# Substitutions in a minibinder against a BPSL0067 family protein

The target was a BPSL0067 family protein from Dolichospermum sp. UHCC 0260.

Target sequence: MATSSYLTQLSNETLIGKYSRNVDNAYGYECWDLVADATAISGSSPYWNAGTWKRGVSVIGNGNVAVGTAIATFAGTNNSYYGTYNHTGIFAGYRLNSAGAIDGFWMWEQNAPLGSAIRKGFYSISGSGVSDADNYYLVSV

Starting binder: VEILEFTETEYLGKVRLEAVVRDYALVFAPRKKKDGTVEWQVNLDRRFLEGKPPVYEHLGSSPAFPDEAVARAEYERVLAEL

Modelled complex:
Amino acid sequence: MATSSYLTQLSNETLIGKYSRNVDNAYGYECWDLVADATAISGSSPYWNAGTWKRGVSVIGNGNVAVGTAIATFAGTNNSYYGTYNHTGIFAGYRLNSAGAIDGFWMWEQNAPLGSAIRKGFYSISGSGVSDADNYYLVSV
Amino acid sequence: VEILEFTETEYLGKVRLEAVVRDYALVFAPRKKKDGTVEWQVNLDRRFLEGKPPVYEHLGSSPAFPDEAVARAEYERVLAEL
């Protein structure tokens, strides 16, 4: 869960167009760095090492994910976050169609494409790969 | 090649370039190793315009180059072929 202060800055767009901390000081401001930075309390976070992330419940299938929750794809071997290309961000709310069914969600994200700054992206159940809302799960740590 | 959008920004204290051609985004960007040395990559994504802003799917990256000019030349070579 993102801290209330960080979530406020995301929600009021103060961080849009900026970068999180580079929490491992390597390679650049990666998508998981945003998650680690947003959830940090006193310089640490349970999300600090993306290599330990496990796939939790489905974002679309749950329907009640709280804004500020860490979410990701887990397309690697045995539903791992590493081992192939994955993406991650901070959940920002569901979209409902006219029938009241969830058909997508928003999340705050960075590094999609490579080196791009924090933004609020929309993910549809009609997408594919990391663009498919159905492929997102809560990050269990 | 017809570039629909082009962005030049500073990233990790160096130049980052992004060009959008059709449904592709081509990026030239630095990355910084843990020992502080800088290298450069060329990255290609497919853009999806279902929502706003667009979302991206990674298609591939070049090897990391230790020389900015070599990486810049690879970026320009790939851009010309899109």

Nothing was measured in a laboratory, so every structure and outcome here is a computer prediction.

## Step 1: D45R

D45R was predicted to destabilize the complex severely, and the starting binder remained the working design. Binder Asp45 had rested against target Pro113, whereas the arginine variant could not be placed reliably on the target. The much longer side chain or the reversed charge may have been hard to accommodate beside that loop.

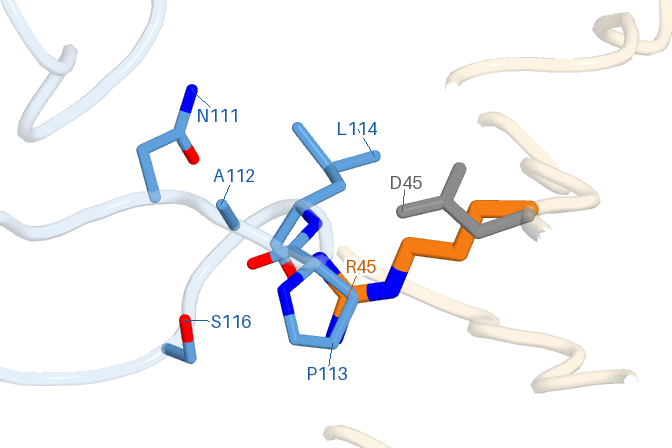
D45R near target Pro113 and Leu114, with the old side chain in gray, the new one in orange and target residues in blue. In every panel, a dashed line is a polar contact in that particular model; the discussion ignores those that don't recur across predictions.

## Step 2: R16K and K52M

Together, R16K and K52M ranked worse and were dropped. Binder Arg16 had hydrogen-bonded to the backbone of target Leu114 and lain against Gly115, while binder Lys52 had only grazed target Lys120 and Phe122. The variant's binding mode was uncertain. Lysine may not reproduce arginine's hydrogen-bond geometry, but either substitution could have been responsible.

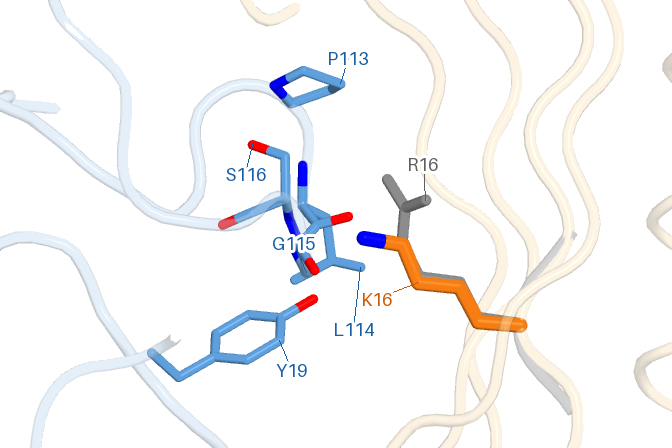
R16K beside target Leu114 and Gly115.

## Step 3: V55T

V55T was predicted to stabilize the complex and entered the working design. Binder Val55 had touched target Tyr123 and Ser131. Threonine kept the tyrosine contact and hydrogen-bonded to Ser131, although binder Asp45 lost contact with target Pro113. Threonine has nearly valine's shape, so the gain probably came from offering the serine a hydroxyl partner without adding bulk.

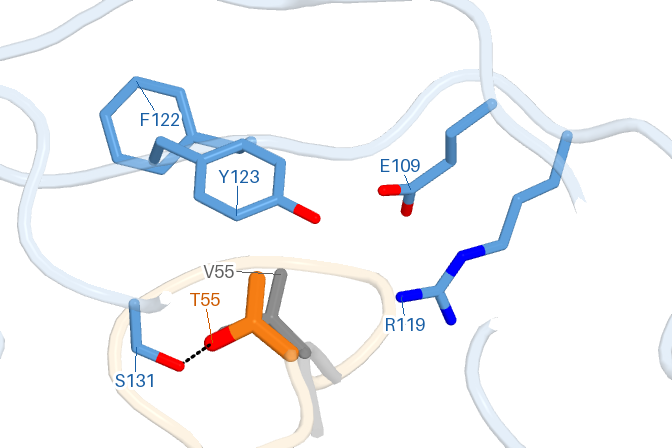
V55T with target Tyr123 and Ser131.

## Step 4: L12A

With L12A, the binder ranked far worse, so leucine stayed. From its binder loop, Leu12 had leaned on target Gly28 and Tyr29. No dependable complex emerged with alanine, whose methyl group was probably too short to cover the same surface.

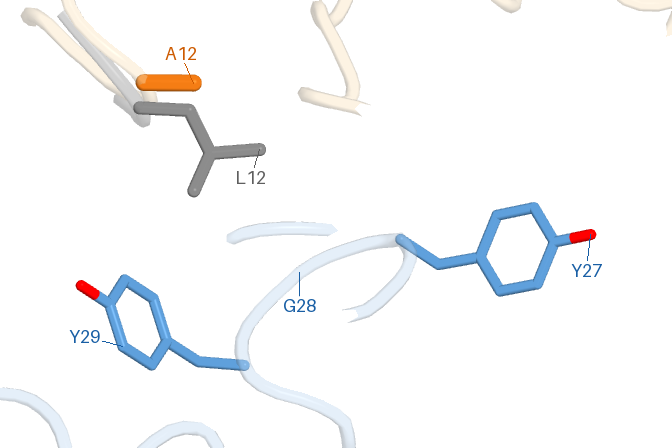
L12A near target Gly28 and Tyr29.

## Step 5: N43E

N43E left the ranking essentially unchanged and was not adopted. Asn43, on the binder's fourth strand, had sat against target Leu114. Glutamate preserved that contact and added a hydrogen bond to the leucine's backbone, while binder Glu50 met target Ser124. The cost of drawing a charged group out of water may have offset the new bond.

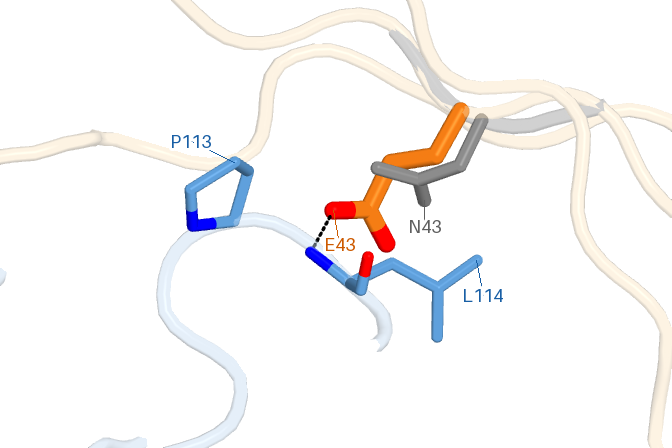
N43E beside target Pro113 and Leu114.

## Step 6: K32V and E57D

The pair K32V and E57D ranked better, and both were carried forward. Binder position 32 kept its hydrogen bond to target Tyr27, a link between backbones that needed no lysine side chain. Binder Glu57 had only brushed target Ser128 and Val130, but the shorter aspartate settled against Gly129 and Val130 and hydrogen-bonded to the latter's backbone. Binder Phe48 also gained contact with target Gly127, and binder Glu50 with target Ser124. These changes suggested a role for Asp57, though neither substitution was tested alone.

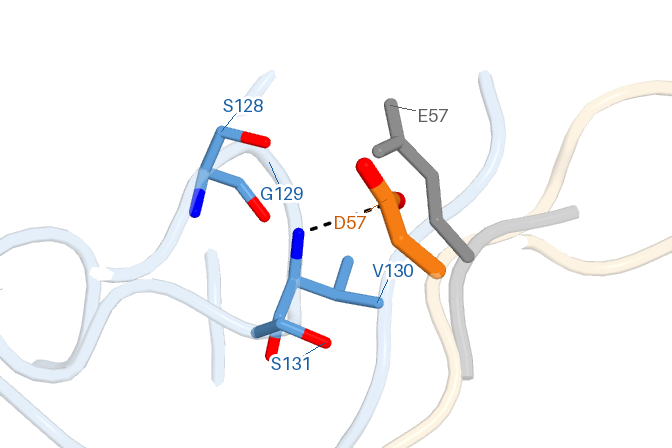
E57D with target Gly129 and Val130.

## Step 7: E50D

E50D made no appreciable difference, and the working design kept glutamate. Either acid in this binder loop touched target Ser124, and aspartate also hydrogen-bonded to target Ser126. That bond may simply have replaced a comparable one to water.

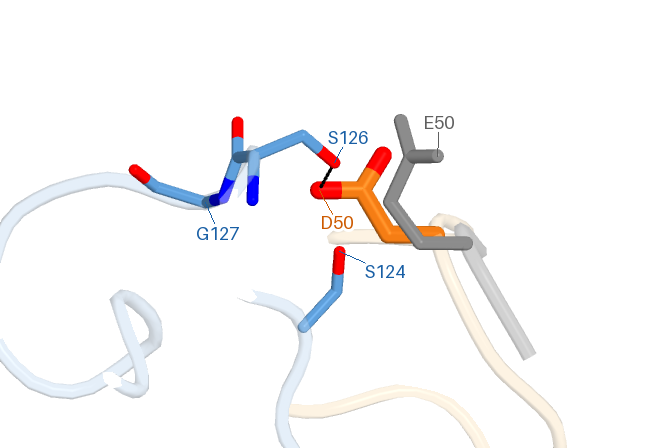
E50D near target Ser124 and Ser126.

## Step 8: H58Q

H58Q joined the working design because it was predicted to stabilize the complex. On the binder's fifth strand, glutamine lay against target Tyr85 as histidine had, while binder Asp57 lost its hydrogen bond to target Val130. The contacts did not explain the improvement.

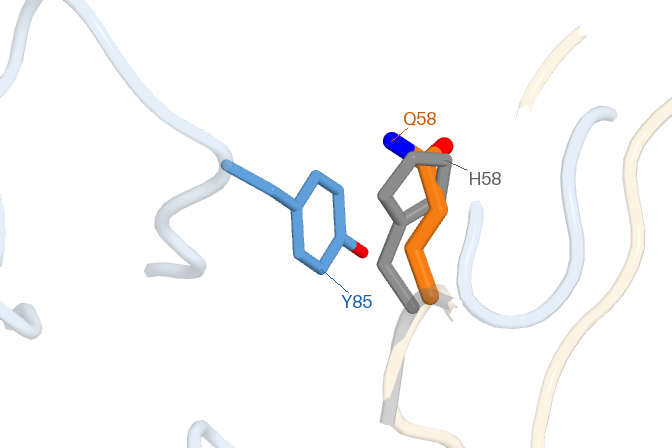
H58Q beside target Tyr85.

## Step 9: A29R

A29R ranked far worse and was discarded. Like alanine, arginine on the binder's third strand touched target Leu114, but nearby binder Val27 lost its contacts with target Pro113 and Leu114. A new hydrogen bond from binder Asp45 to the Leu114 backbone and packing between binder Thr55 and target Ser131 did not compensate. The bulky, charged residue probably disturbed a close nonpolar fit.

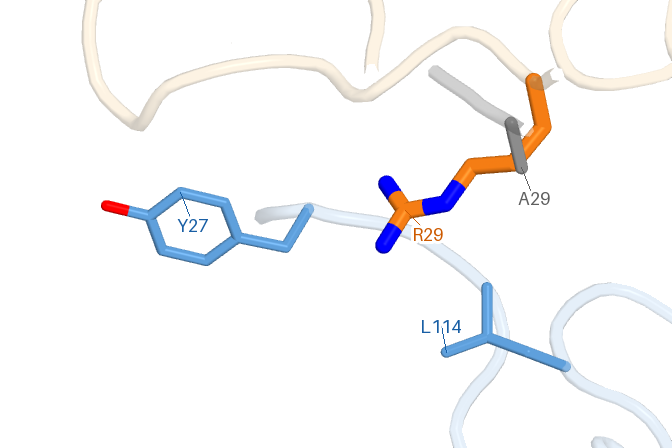
A29R with target Tyr27 and Leu114.

## Step 10: R31Y

A large destabilization was predicted for R31Y, so arginine was retained. Binder Arg31 had lain against target Tyr27, and the variant had no trustworthy docking arrangement. A rigid, neutral ring may have been unable to meet that tyrosine as the flexible, positively charged arginine did.

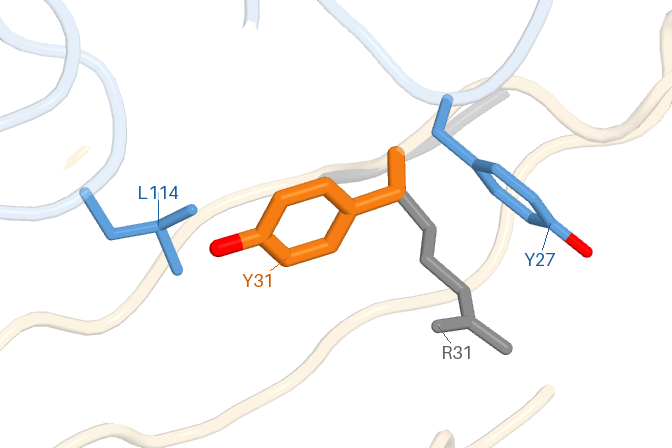
R31Y near target Tyr27 and Leu114.

## Step 11: A64F

After A64F the binder ranked about the same, and the working design was unchanged. Ala64, in a binder loop, had made no consistent contact with the target, whereas phenylalanine reached target Tyr27. Binder Arg31 also gained a hydrogen bond to the Tyr27 backbone, a salt bridge with target Glu30 and contact with target Leu114. Why these additions brought no benefit was unclear.

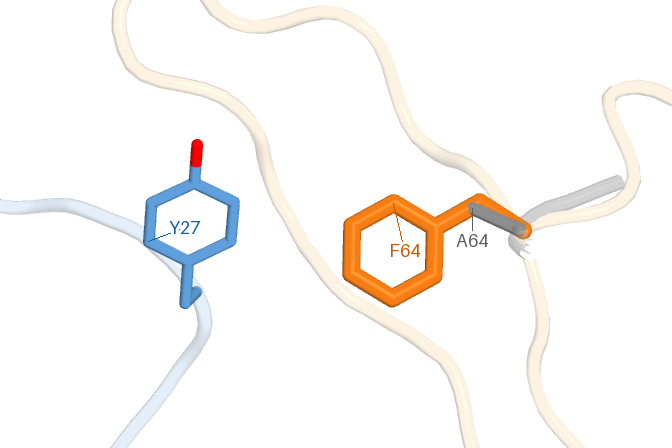
A64F beside target Tyr27.

## Step 12: Y56L

Y56L was predicted to destabilize the complex greatly and was rejected. Tyr56, on the binder's fifth strand, had spanned target Ala112, Pro113 and Arg119, but leucine found no lasting partner. Binder Pro53 and Pro54 lost their links to Arg119, and binder Thr55 parted from target Tyr123. Binder Arg47 also came near Arg119, bringing positive charges together. The aromatic ring thus appeared to support the surrounding interface too.

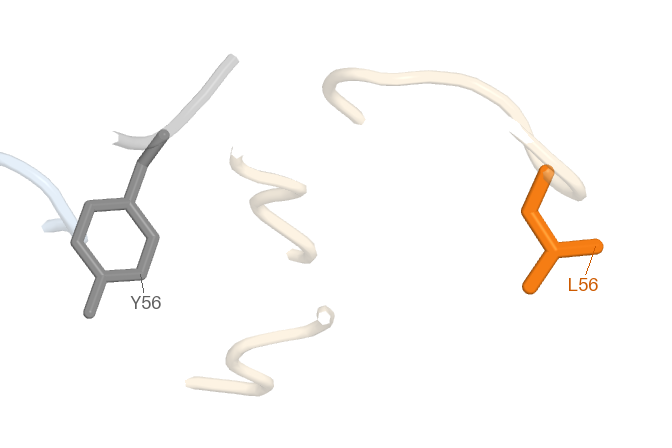
Close-up of Y56L in the binder.

## Step 13: R16S

R16S ranked far worse and was set aside. The variant's position on the target could not be determined with confidence. Serine was probably too short to reach target Leu114 and Gly115 from the binder's second strand. Unlike step 2, this substitution isolated the importance of Arg16.

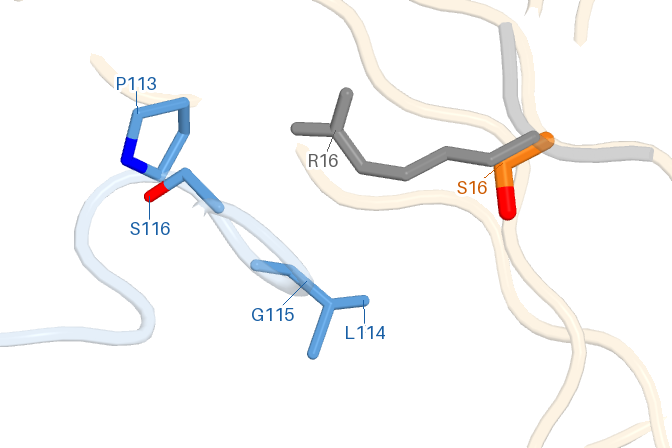
R16S with target Leu114 and Gly115.

## Step 14: P54M

Proline was kept after P54M was predicted to destabilize the complex sharply. The backbone hydrogen bond from binder position 54 to target Arg119 survived, and binder Asp45 regained contact with target Pro113, so the contacts offered no explanation. Proline's rigidity may have held this loop in a shape suited to the target.

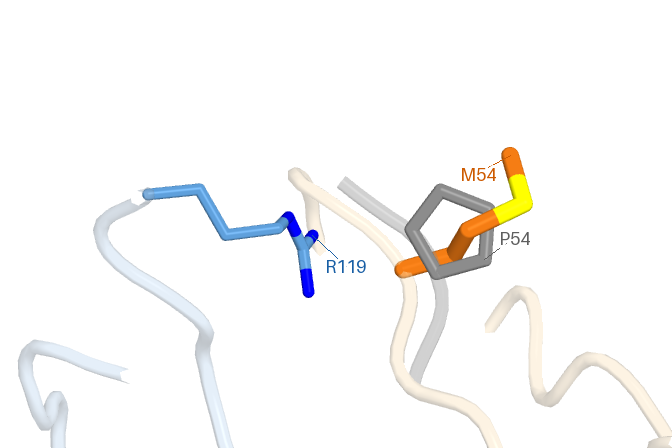
P54M beside target Arg119.

## Step 15: R16I and Y56I

Combining R16I and Y56I gave a design that ranked far worse, and neither was kept. No convincing binding arrangement was found. Isoleucine could supply neither binder Arg16's side-chain hydrogen bond to target Leu114 nor binder Tyr56's broad ring against target Ala112, Pro113 and Arg119. Both losses plausibly mattered, but their shares could not be separated.

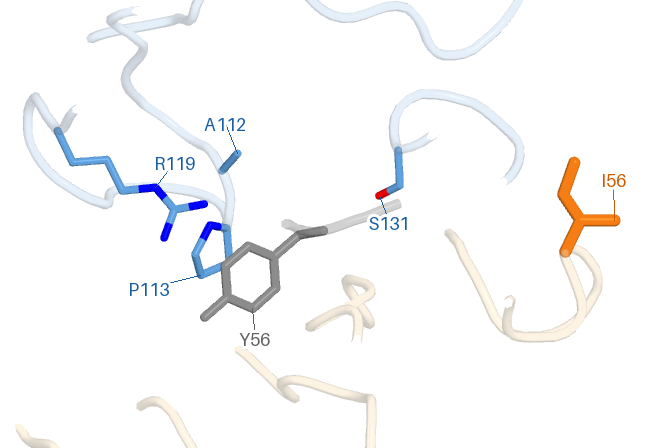
Y56I near target Ala112, Pro113 and Arg119.

## Step 16: G51S

G51S ranked better and became part of the working design. In its binder loop, Gly51 had scarcely reached target Phe122, whereas serine nestled against it and hydrogen-bonded to its backbone. Binder Thr55 gained packing with target Ser131, while binder Pro53 lost contact with target Arg119. A small polar side chain seemed to suit the accessible backbone of this target strand.

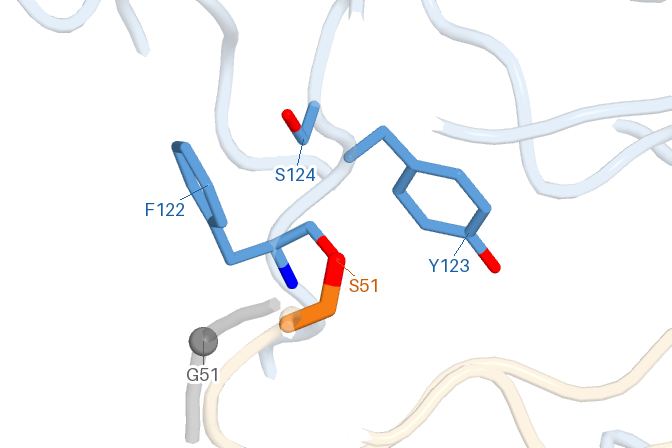
G51S with target Phe122, Tyr123 and Ser124.

## The resulting design

The best design combined K32V, G51S, V55T, E57D and H58Q. It ranked far better than the starting binder, and its interface was predicted with confidence.

Final binder: VEILEFTETEYLGKVRLEAVVRDYALVFAPRVKKDGTVEWQVNLDRRFLESKPPTYDQLGSSPAFPDEAVARAEYERVLAEL

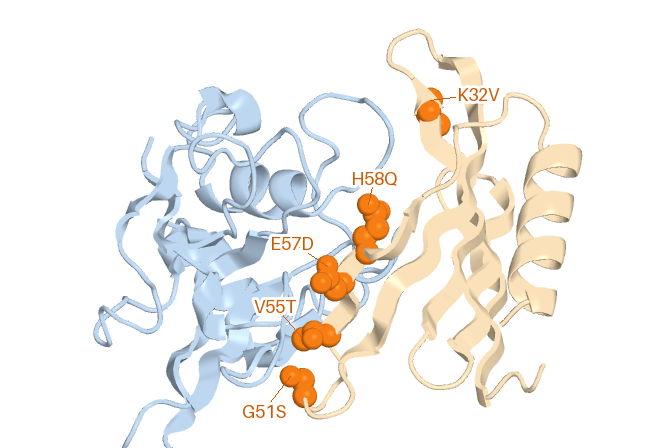
The whole final complex, with the target in pale blue, the binder in pale orange and the substituted side chains as orange spheres.

## What this target wants from a binder

The predictions favored a close fit around the target loop from Ala112 to Gly115. On the binder, that meant arginine at 16 to reach the loop's backbone, tyrosine at 56 to span across to target Arg119, and a small residue at 29 beside Val27. Against target Tyr27 to Tyr29, they favored leucine's bulk at binder position 12 and arginine at 31. Binder Tyr11, which was never varied, and the backbone of position 32 also held this stretch.

Along target Phe122 to Ser131, the predictions preferred compact polar side chains: binder Ser51, Thr55 and possibly Asp57, which was tested only with Val32. They also favored glutamine at binder position 58, against target Tyr85, and proline at 54, perhaps for its stiffness.

The changes to avoid, by these predictions, were arginine at binder position 29 or 45, tyrosine at 31, methionine at 54, and much smaller side chains at 12, 16 or 56. Extra contacts from positions 43, 50 and 64 brought no clear gain, so a new contact alone was not enough to improve predicted binding.